# Single substitutions in a nanobody against a pentapeptide repeat-containing protein

The target was a pentapeptide repeat-containing protein from Enterobacteriaceae.

Target sequence: MLTPQVIREATSFAFNNAILKNEKIIAYNLIGTSIINKCNLNNCLIDTYRDHGSHSRIEVLNGKVVNSLFKIDGDLLLFENFIESSVLNSKGKLHIKNGVLQDSFIRLNSGISLQLDGVESRSIDIDNTGERLSEFSIKGLLVDCVLRGLVTFSGIVNAIIYSSVLRSCFFENTSFESTVINKCNLQRVVFMNCNLKNITFSHCNIVERPLVLEGCDVTGAHFLNIPKGAINFINCYGAEKVHFIK

Starting nanobody (VHH), numbered sequentially rather than by an antibody scheme: QVQLVESGGGSVQAGGSLRLSCAASGNTDSIKIVGWFRQGPGKEREGVASIRAETDRTYYTDSVKGRFTISQDNAKNTIYLQMNSLKPEDTAMYFCAGRLKYGRGPLEPEKYDYWGRGTQVTVSS

A model of the two together, with the target as the first chain:
């Protein structure tokens, strides 16, 4: 049985080329950037929730993260990793770029930014219980994901979202240009003042309420196997020429 | 090894309340999700409620939402199931279970690794 590592009175930490198994790293008063590089984490806890409003950043690079929990009171950046069966919670910016993210959970309890850039995302549950996101970006492929409670006031989505669930989401002033939403379950979803040019909704199940598109540019949008009554267009550009195809 | 011991079962009339406890001992740091399951006469074991350790994320089967509450006391290594507004259909053997990996299916019994012996709950009309 391994004793937790407690980091006190340090401005940062670093691990390189390490195998960390069953480690609990509890850090206080981090300032600046800490790095976990080329490491193999299994059943680890990284906990920085004890900061007093200090801004810190944890970078996880080029590694493998399995069955681990990140509780970060700051920014969390994960580049080029294989991430599986893990829980990622950041009160700051959460940015995942490239690599693989599967069977994992993202919890945005007080987070301000979510960016998923080119990461292969499969079976990911994203749960936002906090306020609106000031930065929001999803680029690439999401398969079998659940996106719950996302509230955005800006952002860019250029993605294929396949066999997924969007629930209680409110997107404002956010671009979904050329995004494909295929075989998804949509429940209580609103797009307001969004760029939806060339968006495709295909074989989606829209439940409980119509999908609301208000003040959006829907030029070139396609709705494949979507009943017209399932979409509520309010003051949209290009709505007269949208394609409803069976 | 992990041991899970349930307590708090018993008989109660419909509309009543019971609180079940699950005391965990052994290598409890390895448990990522703790769940309550039940098995009625002639029925398969079904998920009732679960909680993800260290995050307090909870899950409930539809038939108990609004009536049952799962909670945890990390200082006592104990998981509770508060059962209110009990119905005769809630009669079952109730089991506490622990799961070693984060993941989906928080109410699927086949994904759980450690099981308690169960405590009987009987709700009469």
């Amino acid at each position: 049985m391994l004793t937790p590592q407690v980091i006190r009175e340090a401005t940062s930490f670093a691990f390189n080329n390490a195998i960390l198994k069953n480690e609990k790293i509890i850090a206080y008063n981090l300032i600046g950037t800490s790095i976990i590089n080329k490491c193999n984490l299994n059943n680890c806890l990284i906990d920085t929730y004890r900061d007093h409003g200090s801004h810190s950043r944890i970078e996880v690079l080029n590694g493998k993260v399995v069955n681990s929990l990140f509780k970060i009171d700051g920014d969390l950046l994960l580049f080029e990793n294989f991430i599986e069966s893990s829980v990622l919670n950041s009160k700051g910016k959460l940015h995942i770029k490239n690599g693989v993210l599967q069977d994992s959970f993202i919890r945005l309890n007080s987070g301000i930014s979510l960016q998923l850039d080119g990461v292969e995302s499969r079976s990911i549950d994203i749960d936002n219980t906090g306020e609106r996101l000031s930065e929001f970006s999803i680029k690439g492929l999401l398969v079998d994901c659940v996106l719950r409670g996302l509230v955005t006031f800006s952002g860019i989505v250029n993605a294929i979202i396949y066999s997924s669930v969007l629930r209680s989401c409110f997107f404002e002033n956010t671009s979904f240009e050329s995004t494909v939403i295929n075989k998804c379950n949509l429940q209580r979803v609103v797009f307001m003042n969004c760029n939806l040019k060339n968006i495709t909704f295909s074989h989606c199940n829209i439940v409980e309420r119509p999908l609301v598109l208000e003040g959006c540019d829907v030029t070139g949008a396609h709705f494949l196997n979507i009943p017209k009554g399932a979409i509520n267009f309010i003051n949209c550009y290009g709505a007269e020429k949208v394609h409803f195809i069976k | 090894q992990v041991q899970l011991v349930e307590s708090g079962g018993g008989s109660v009339q419909a509309g009543g309340s019971l609180r079940l406890s699950c005391a965990a001992s052994g290598n409890t740091d390895s448990i990522k999700i703790v769940g309550w399951f039940r098995q009625g006469p002639g029925k398969e074991r079904e998920g009732v409620a679960s909680i993800r350790a260290e995050t307090d994320r909870t899950y409930y089967t539809d038939s108990v939402k609004g009536r049952f509450t799962i909670s945890q006391d990390n200082a006592k290594n104990t998981i509770y199931l508060q059962m209110n507004s009990l119905k005769p259909e809630d009669t079952a053997m109730y089991f506490c279970a622990g799961r070693l990996k984060y993941g989906r299916g928080p109410l699927e019994p086949e994904k759980y690794d450690y099981w308690g012996r169960g405590t009987q709950v009987t709700v009469s009309s």

However plausible, the structures and binding effects described here were computed, not measured.

Mutant 1. R52K, in CDR2, was predicted to bind far worse than the starting design, which remained the parent sequence. Binder Arg52 had rested against target Phe105, whereas the lysine mutant could not be placed reliably on the target. Since the charge was unchanged, the flat guanidinium group may have suited the aromatic ring better than a flexible amine did.

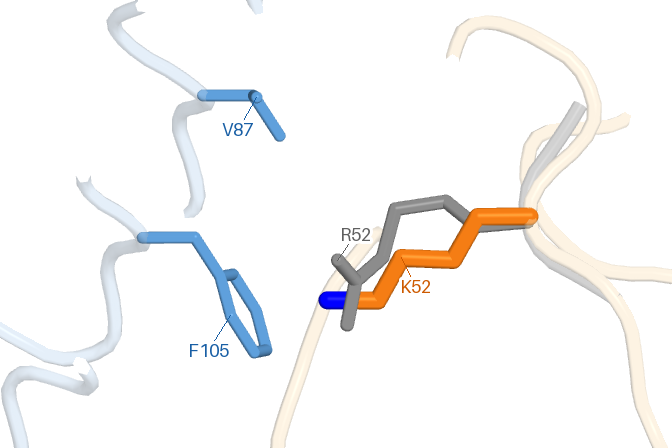
R52K overlaid on the parent pose, with the old side chain in gray, the new one in orange, and target Val87 and Phe105 in blue. Throughout, dashed lines are the polar contacts of just the one model drawn; the text goes by what most predictions agree on, which may be fewer bonds.

Mutant 2. Y102S, in CDR3, lowered predicted affinity and was not kept. Binder Tyr102 had lain against target Asn67, Leu69, Ser85 and Val87, with its backbone hydrogen-bonded to Asn67. No dependable binding mode emerged with serine, which was probably too small to cover this patch.

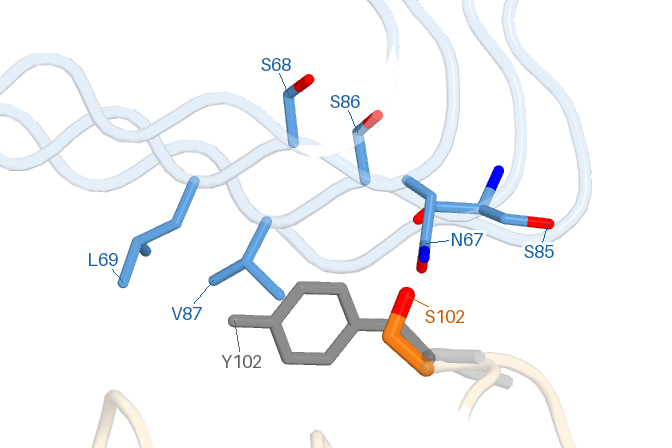
Y102S overlaid on the parent pose, near target Asn67, Leu69, Ser85 and Val87.

Mutant 3. R52F was expected to be a far stronger binder and became the parent sequence. Phe52 kept the contact with target Phe105 and also reached Val87, suggesting that a nonpolar ring matched this hydrophobic pair better than a charged group. Elsewhere, binder Arg57 and Tyr59 engaged target Arg107 and binder Tyr102 met target Ser68, while binder Lys32 lost its packing against target Asn67.

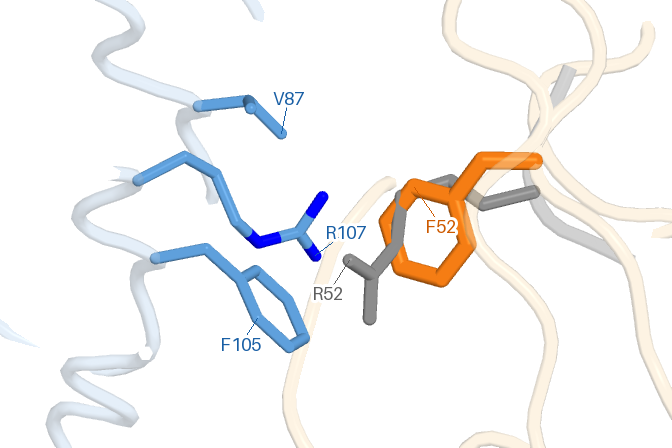
R52F with target Val87, Phe105 and Arg107.

Mutant 4. G103T, in CDR3, left predicted affinity essentially unchanged, and glycine was retained. Binder Gly103 had only grazed target Asp103 and Phe105, whereas threonine sat against Asp103. Other contacts appeared, including a salt bridge from binder Asp62 to target Arg167, and it was unclear why these additions brought no benefit.

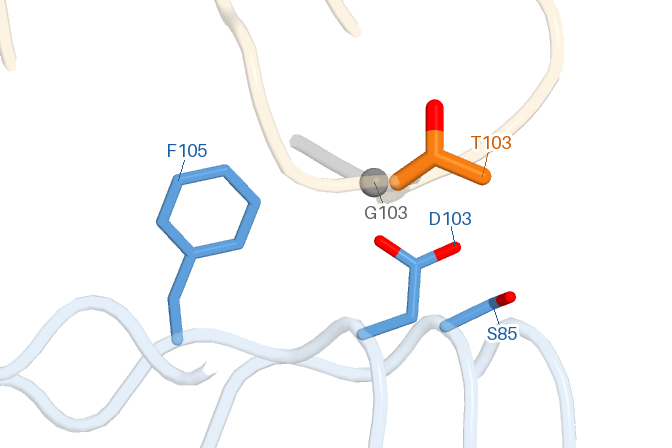
G103T with target Ser85, Asp103 and Phe105.

Mutant 5. E54Y, in CDR2, was expected to hurt binding and was discarded. Binder Glu54 had touched target Leu69 and made a backbone hydrogen bond to Lys71. Tyrosine exchanged these for a hydrogen bond to target Lys24, and CDR3 lost contacts with target Ser68 and Asp103. The bulky ring may have shifted the way the loops were seated.

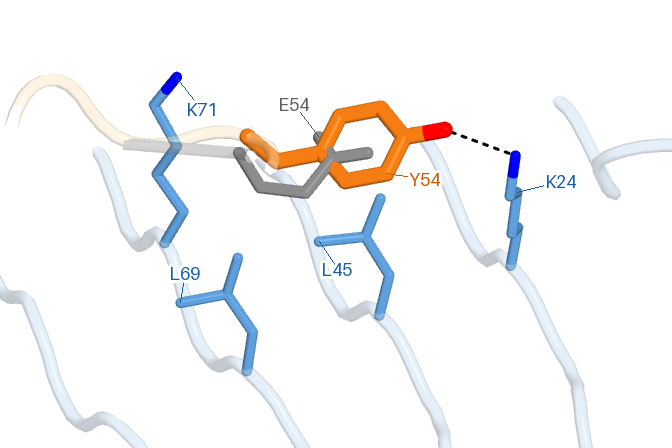
E54Y with target Lys24, Leu45, Leu69 and Lys71.

Mutant 6. L100K, in CDR3, was predicted to bind about as well as the parent sequence and was not adopted. Both leucine and lysine hydrogen-bonded to target Asn67 through the backbone alone, which probably explained why such different side chains were tolerated.

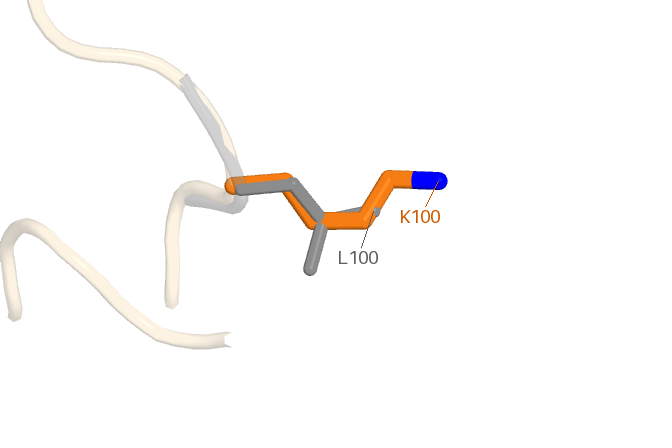
L100K, with no target residue near enough to be drawn.

Mutant 7. With Y102H, predicted affinity was much lower, so tyrosine stayed. In the parent sequence, binder Tyr102 contacted target Asn67, Ser68, Leu69 and Val87, but the histidine mutant had no well-defined position on the target. A smaller, more polar ring apparently could not replace tyrosine on this partly hydrophobic surface.

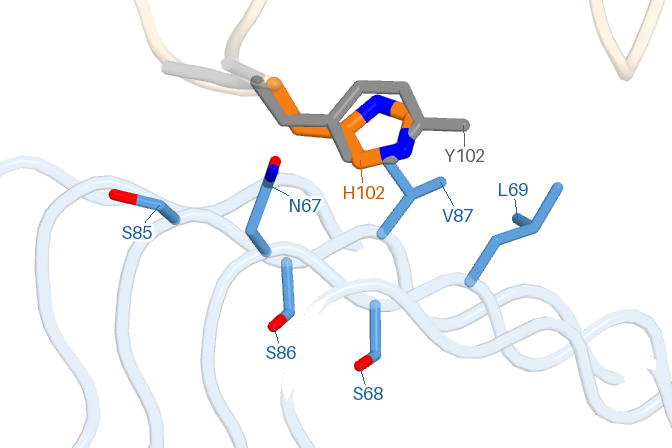
Y102H with target Asn67, Ser68, Leu69 and Val87.

Mutant 8. R57Y, in CDR2, was predicted to bind better and was carried forward alongside R52F. Binder Arg57 had formed a salt bridge with target Asp127, but lay close to the positive charges of target Arg107 and Arg148. Tyrosine settled against target Val87, Asn89 and Arg107 and hydrogen-bonded to Asn89. Broader packing and less repulsion at this position plausibly outweighed the lost salt bridge. Among other shifts, binder Glu54 left target Leu69 and paired with Lys24, and binder Lys65 approached the like-charged target Arg148.

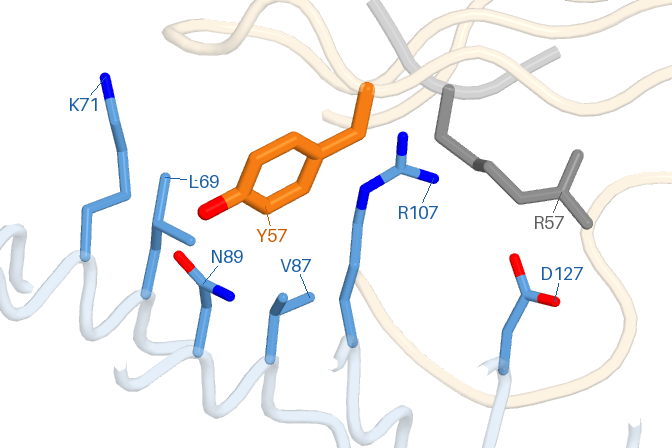
R57Y with target Val87, Asn89, Arg107 and Asp127.

Mutant 9. R104L, in CDR3, was expected to be a much weaker binder and was dropped. Binder Arg104 had lain along target Asp103, Ser123, Ile124 and Asp125, forming salt bridges with Asp125 and Asp144 and a hydrogen bond to the Asp144 backbone. Leucine touched target Phe105, Ser123 and Asp125 but made none of those polar interactions. A purely hydrocarbon side chain seemed poorly suited to this acidic region.

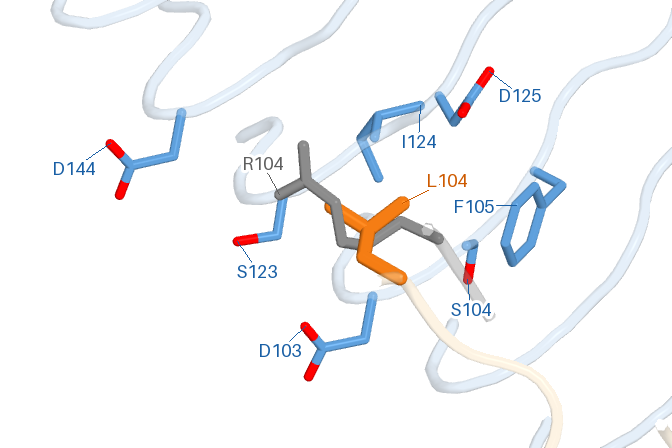
R104L with target Asp103, Phe105, Ser123, Asp125 and Asp144.

Mutant 10. F52N lowered predicted affinity, and the parent sequence was unchanged. Whereas binder Phe52 had covered target Val87 and Phe105, asparagine made no lasting contact, and binder Tyr57 also lost its hold on Val87. The amide was probably too short and polar for this site.

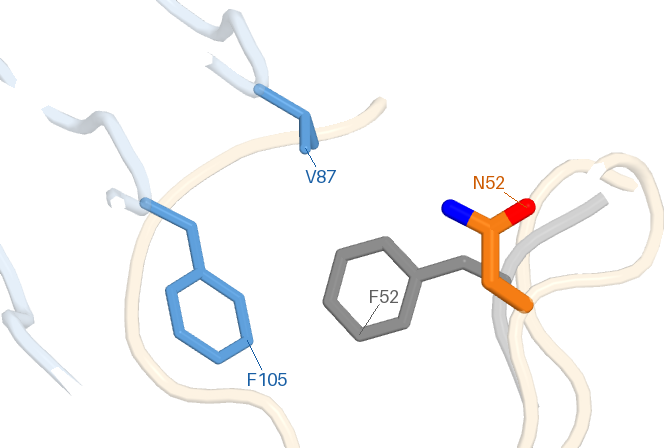
F52N with target Val87 and Phe105.

Mutant 11. E54Y, now in the parent sequence containing Tyr57, was again predicted to bind worse and was rejected. Here binder Glu54 had a salt bridge to target Lys24 as well as its backbone hydrogen bond to Lys71. Tyrosine only brushed these lysines and Leu69, and new hydrogen bonds from binder Tyr59 to target Arg107 and Asp127 evidently did not compensate. Both E54Y results were consistent with a preference for an acidic residue near the lysines.

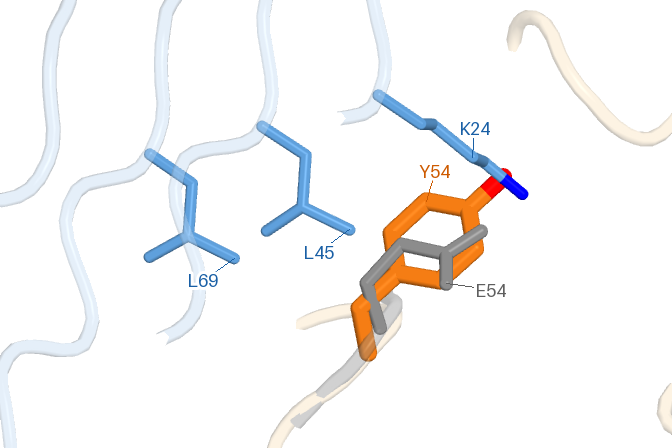
E54Y with target Lys24, Leu45 and Leu69.

Mutant 12. R104S was expected to help binding and joined R52F and R57Y in the parent sequence. Serine gave up the arginine's salt bridges but stayed against target Asp103, Ile124 and Asp125. Its hydroxyl hydrogen-bonded to the backbone of target Ser123, and its own backbone bonded to that of Asp103. The backbone of binder Tyr60 gained a hydrogen bond to target Arg148, while binder Lys111 lost a salt bridge with target Asp103. Positive charge at position 104 thus appeared dispensable, perhaps because a small polar residue let the loop fit closely against the target's main chain.

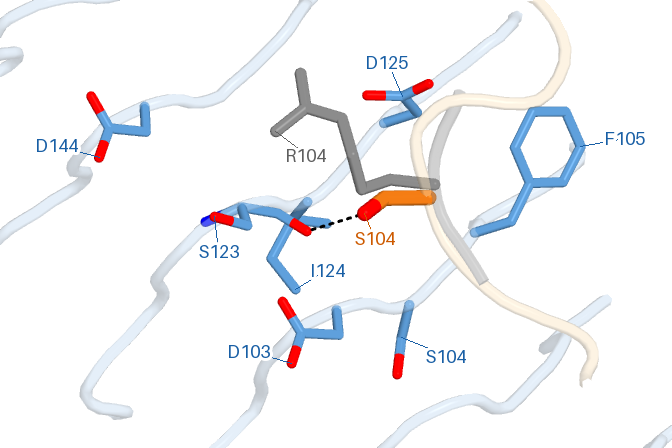
R104S with target Asp103, Ser123, Ile124, Asp125 and Asp144.

Mutant 13. Predicted affinity was far lower for S104I, and serine was retained. Isoleucine kept a backbone hydrogen bond to target Asp103 and lay against Ser123, Ile124 and Asp125, but had no hydroxyl to offer the Ser123 backbone. Binder Thr58 and Tyr59 also lost contacts around target Arg107, Asp127 and Arg148. Together with R104L, this suggested that the position needed a side chain able to donate a hydrogen bond, as both arginine and serine could.

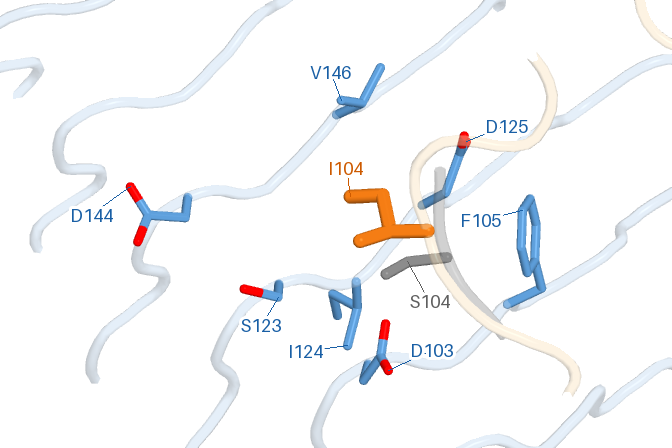
S104I with target Asp103, Ser123, Ile124 and Asp125.

Mutant 14. Y102K was predicted to bind much worse and was set aside. Lysine preserved the backbone hydrogen bond to target Asn67 and added hydrogen bonds to Asn43 and the Asn67 backbone. However, it lost tyrosine's packing against target Leu69, Ser86 and Val87, and binder Glu54 disengaged from target Lys24 and Lys71. As with serine and histidine, the likely deficit was the broad ring surface, for which extra polar contacts did not make up.

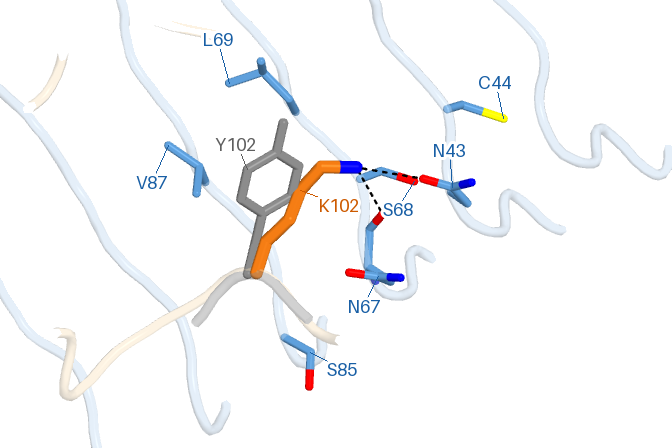
Y102K with target Asn43, Asn67, Ser68, Leu69 and Val87.

Mutant 15. F52M was expected to be a weaker binder and was not carried forward. Methionine contacted target Val87 and Phe105 just as phenylalanine had, so the local contacts did not explain the difference. Further along CDR2, Thr58 lost its backbone hydrogen bond to target Arg107, and Tyr59 no longer rested on target Asp127 and Arg148. The rigid ring may have positioned the loop better than a flexible chain.

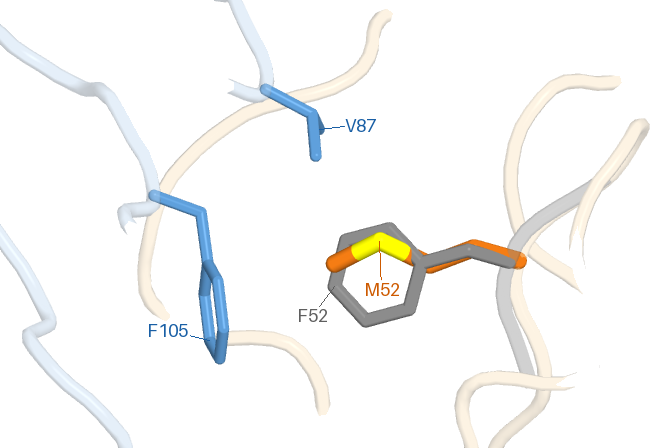
F52M with target Val87 and Phe105.

Mutant 16. Y57P was expected to hurt binding severely and was rejected. Proline still touched target Arg107 but lost tyrosine's contacts with Val87 and Asn89. The backbone hydrogen bonds from binder Thr58 and Tyr60 to target Arg107 and Arg148 disappeared, as did a salt bridge from binder Asp62 to target Arg188. Besides removing the aromatic ring, proline may have distorted this stretch of backbone.

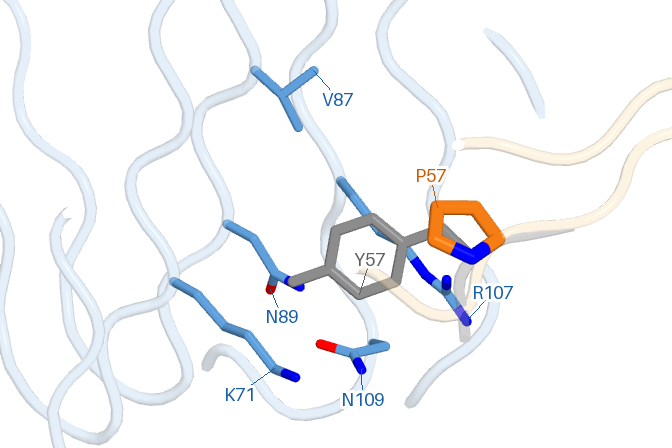
Y57P with target Val87, Asn89 and Arg107.

The best design overall was mutant 12, R52F/R57Y/R104S. It was predicted to bind far better than the starting nanobody, and its interface was modelled with confidence.

Final sequence: QVQLVESGGGSVQAGGSLRLSCAASGNTDSIKIVGWFRQGPGKEREGVASIFAETDYTYYTDSVKGRFTISQDNAKNTIYLQMNSLKPEDTAMYFCAGRLKYGSGPLEPEKYDYWGRGTQVTVSS

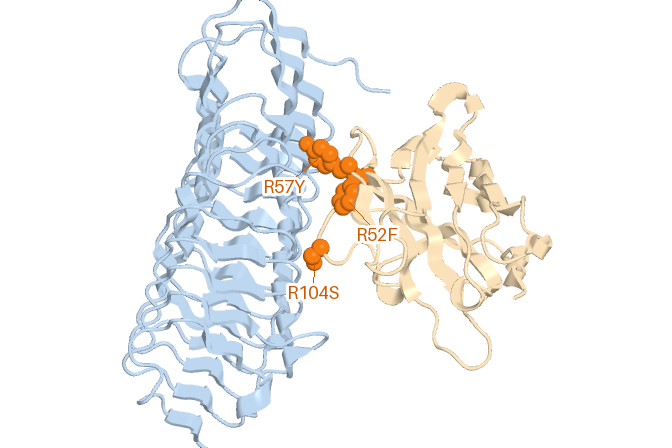
The final complex, with the target in pale blue, the binder in pale orange and the R52F/R57Y/R104S side chains as orange spheres.

The predictions favored an interface carried by aromatic binder residues around target Val87. Phe52 extended onto target Phe105, Tyr57 onto Asn89 and Arg107, and Tyr102 onto Ser68, Leu69 and Ser86. Beside this core, they favored an acidic residue at binder position 54, near target Lys24, and a small hydrogen-bond donor at position 104, against the backbone of target Ser123. Binder Thr58, Tyr59, Tyr60 and Asp62 also contacted the target's arginines, although they were never substituted, and positions 100 and 103 each tolerated the replacement tried without benefit.

The predictions argued against polar or flexible side chains at binder position 52, tyrosine at 54, arginine or proline at 57, smaller or charged replacements for Tyr102, and aliphatic side chains at 104. Contacts added at the expense of the aromatic packing were not expected to improve binding.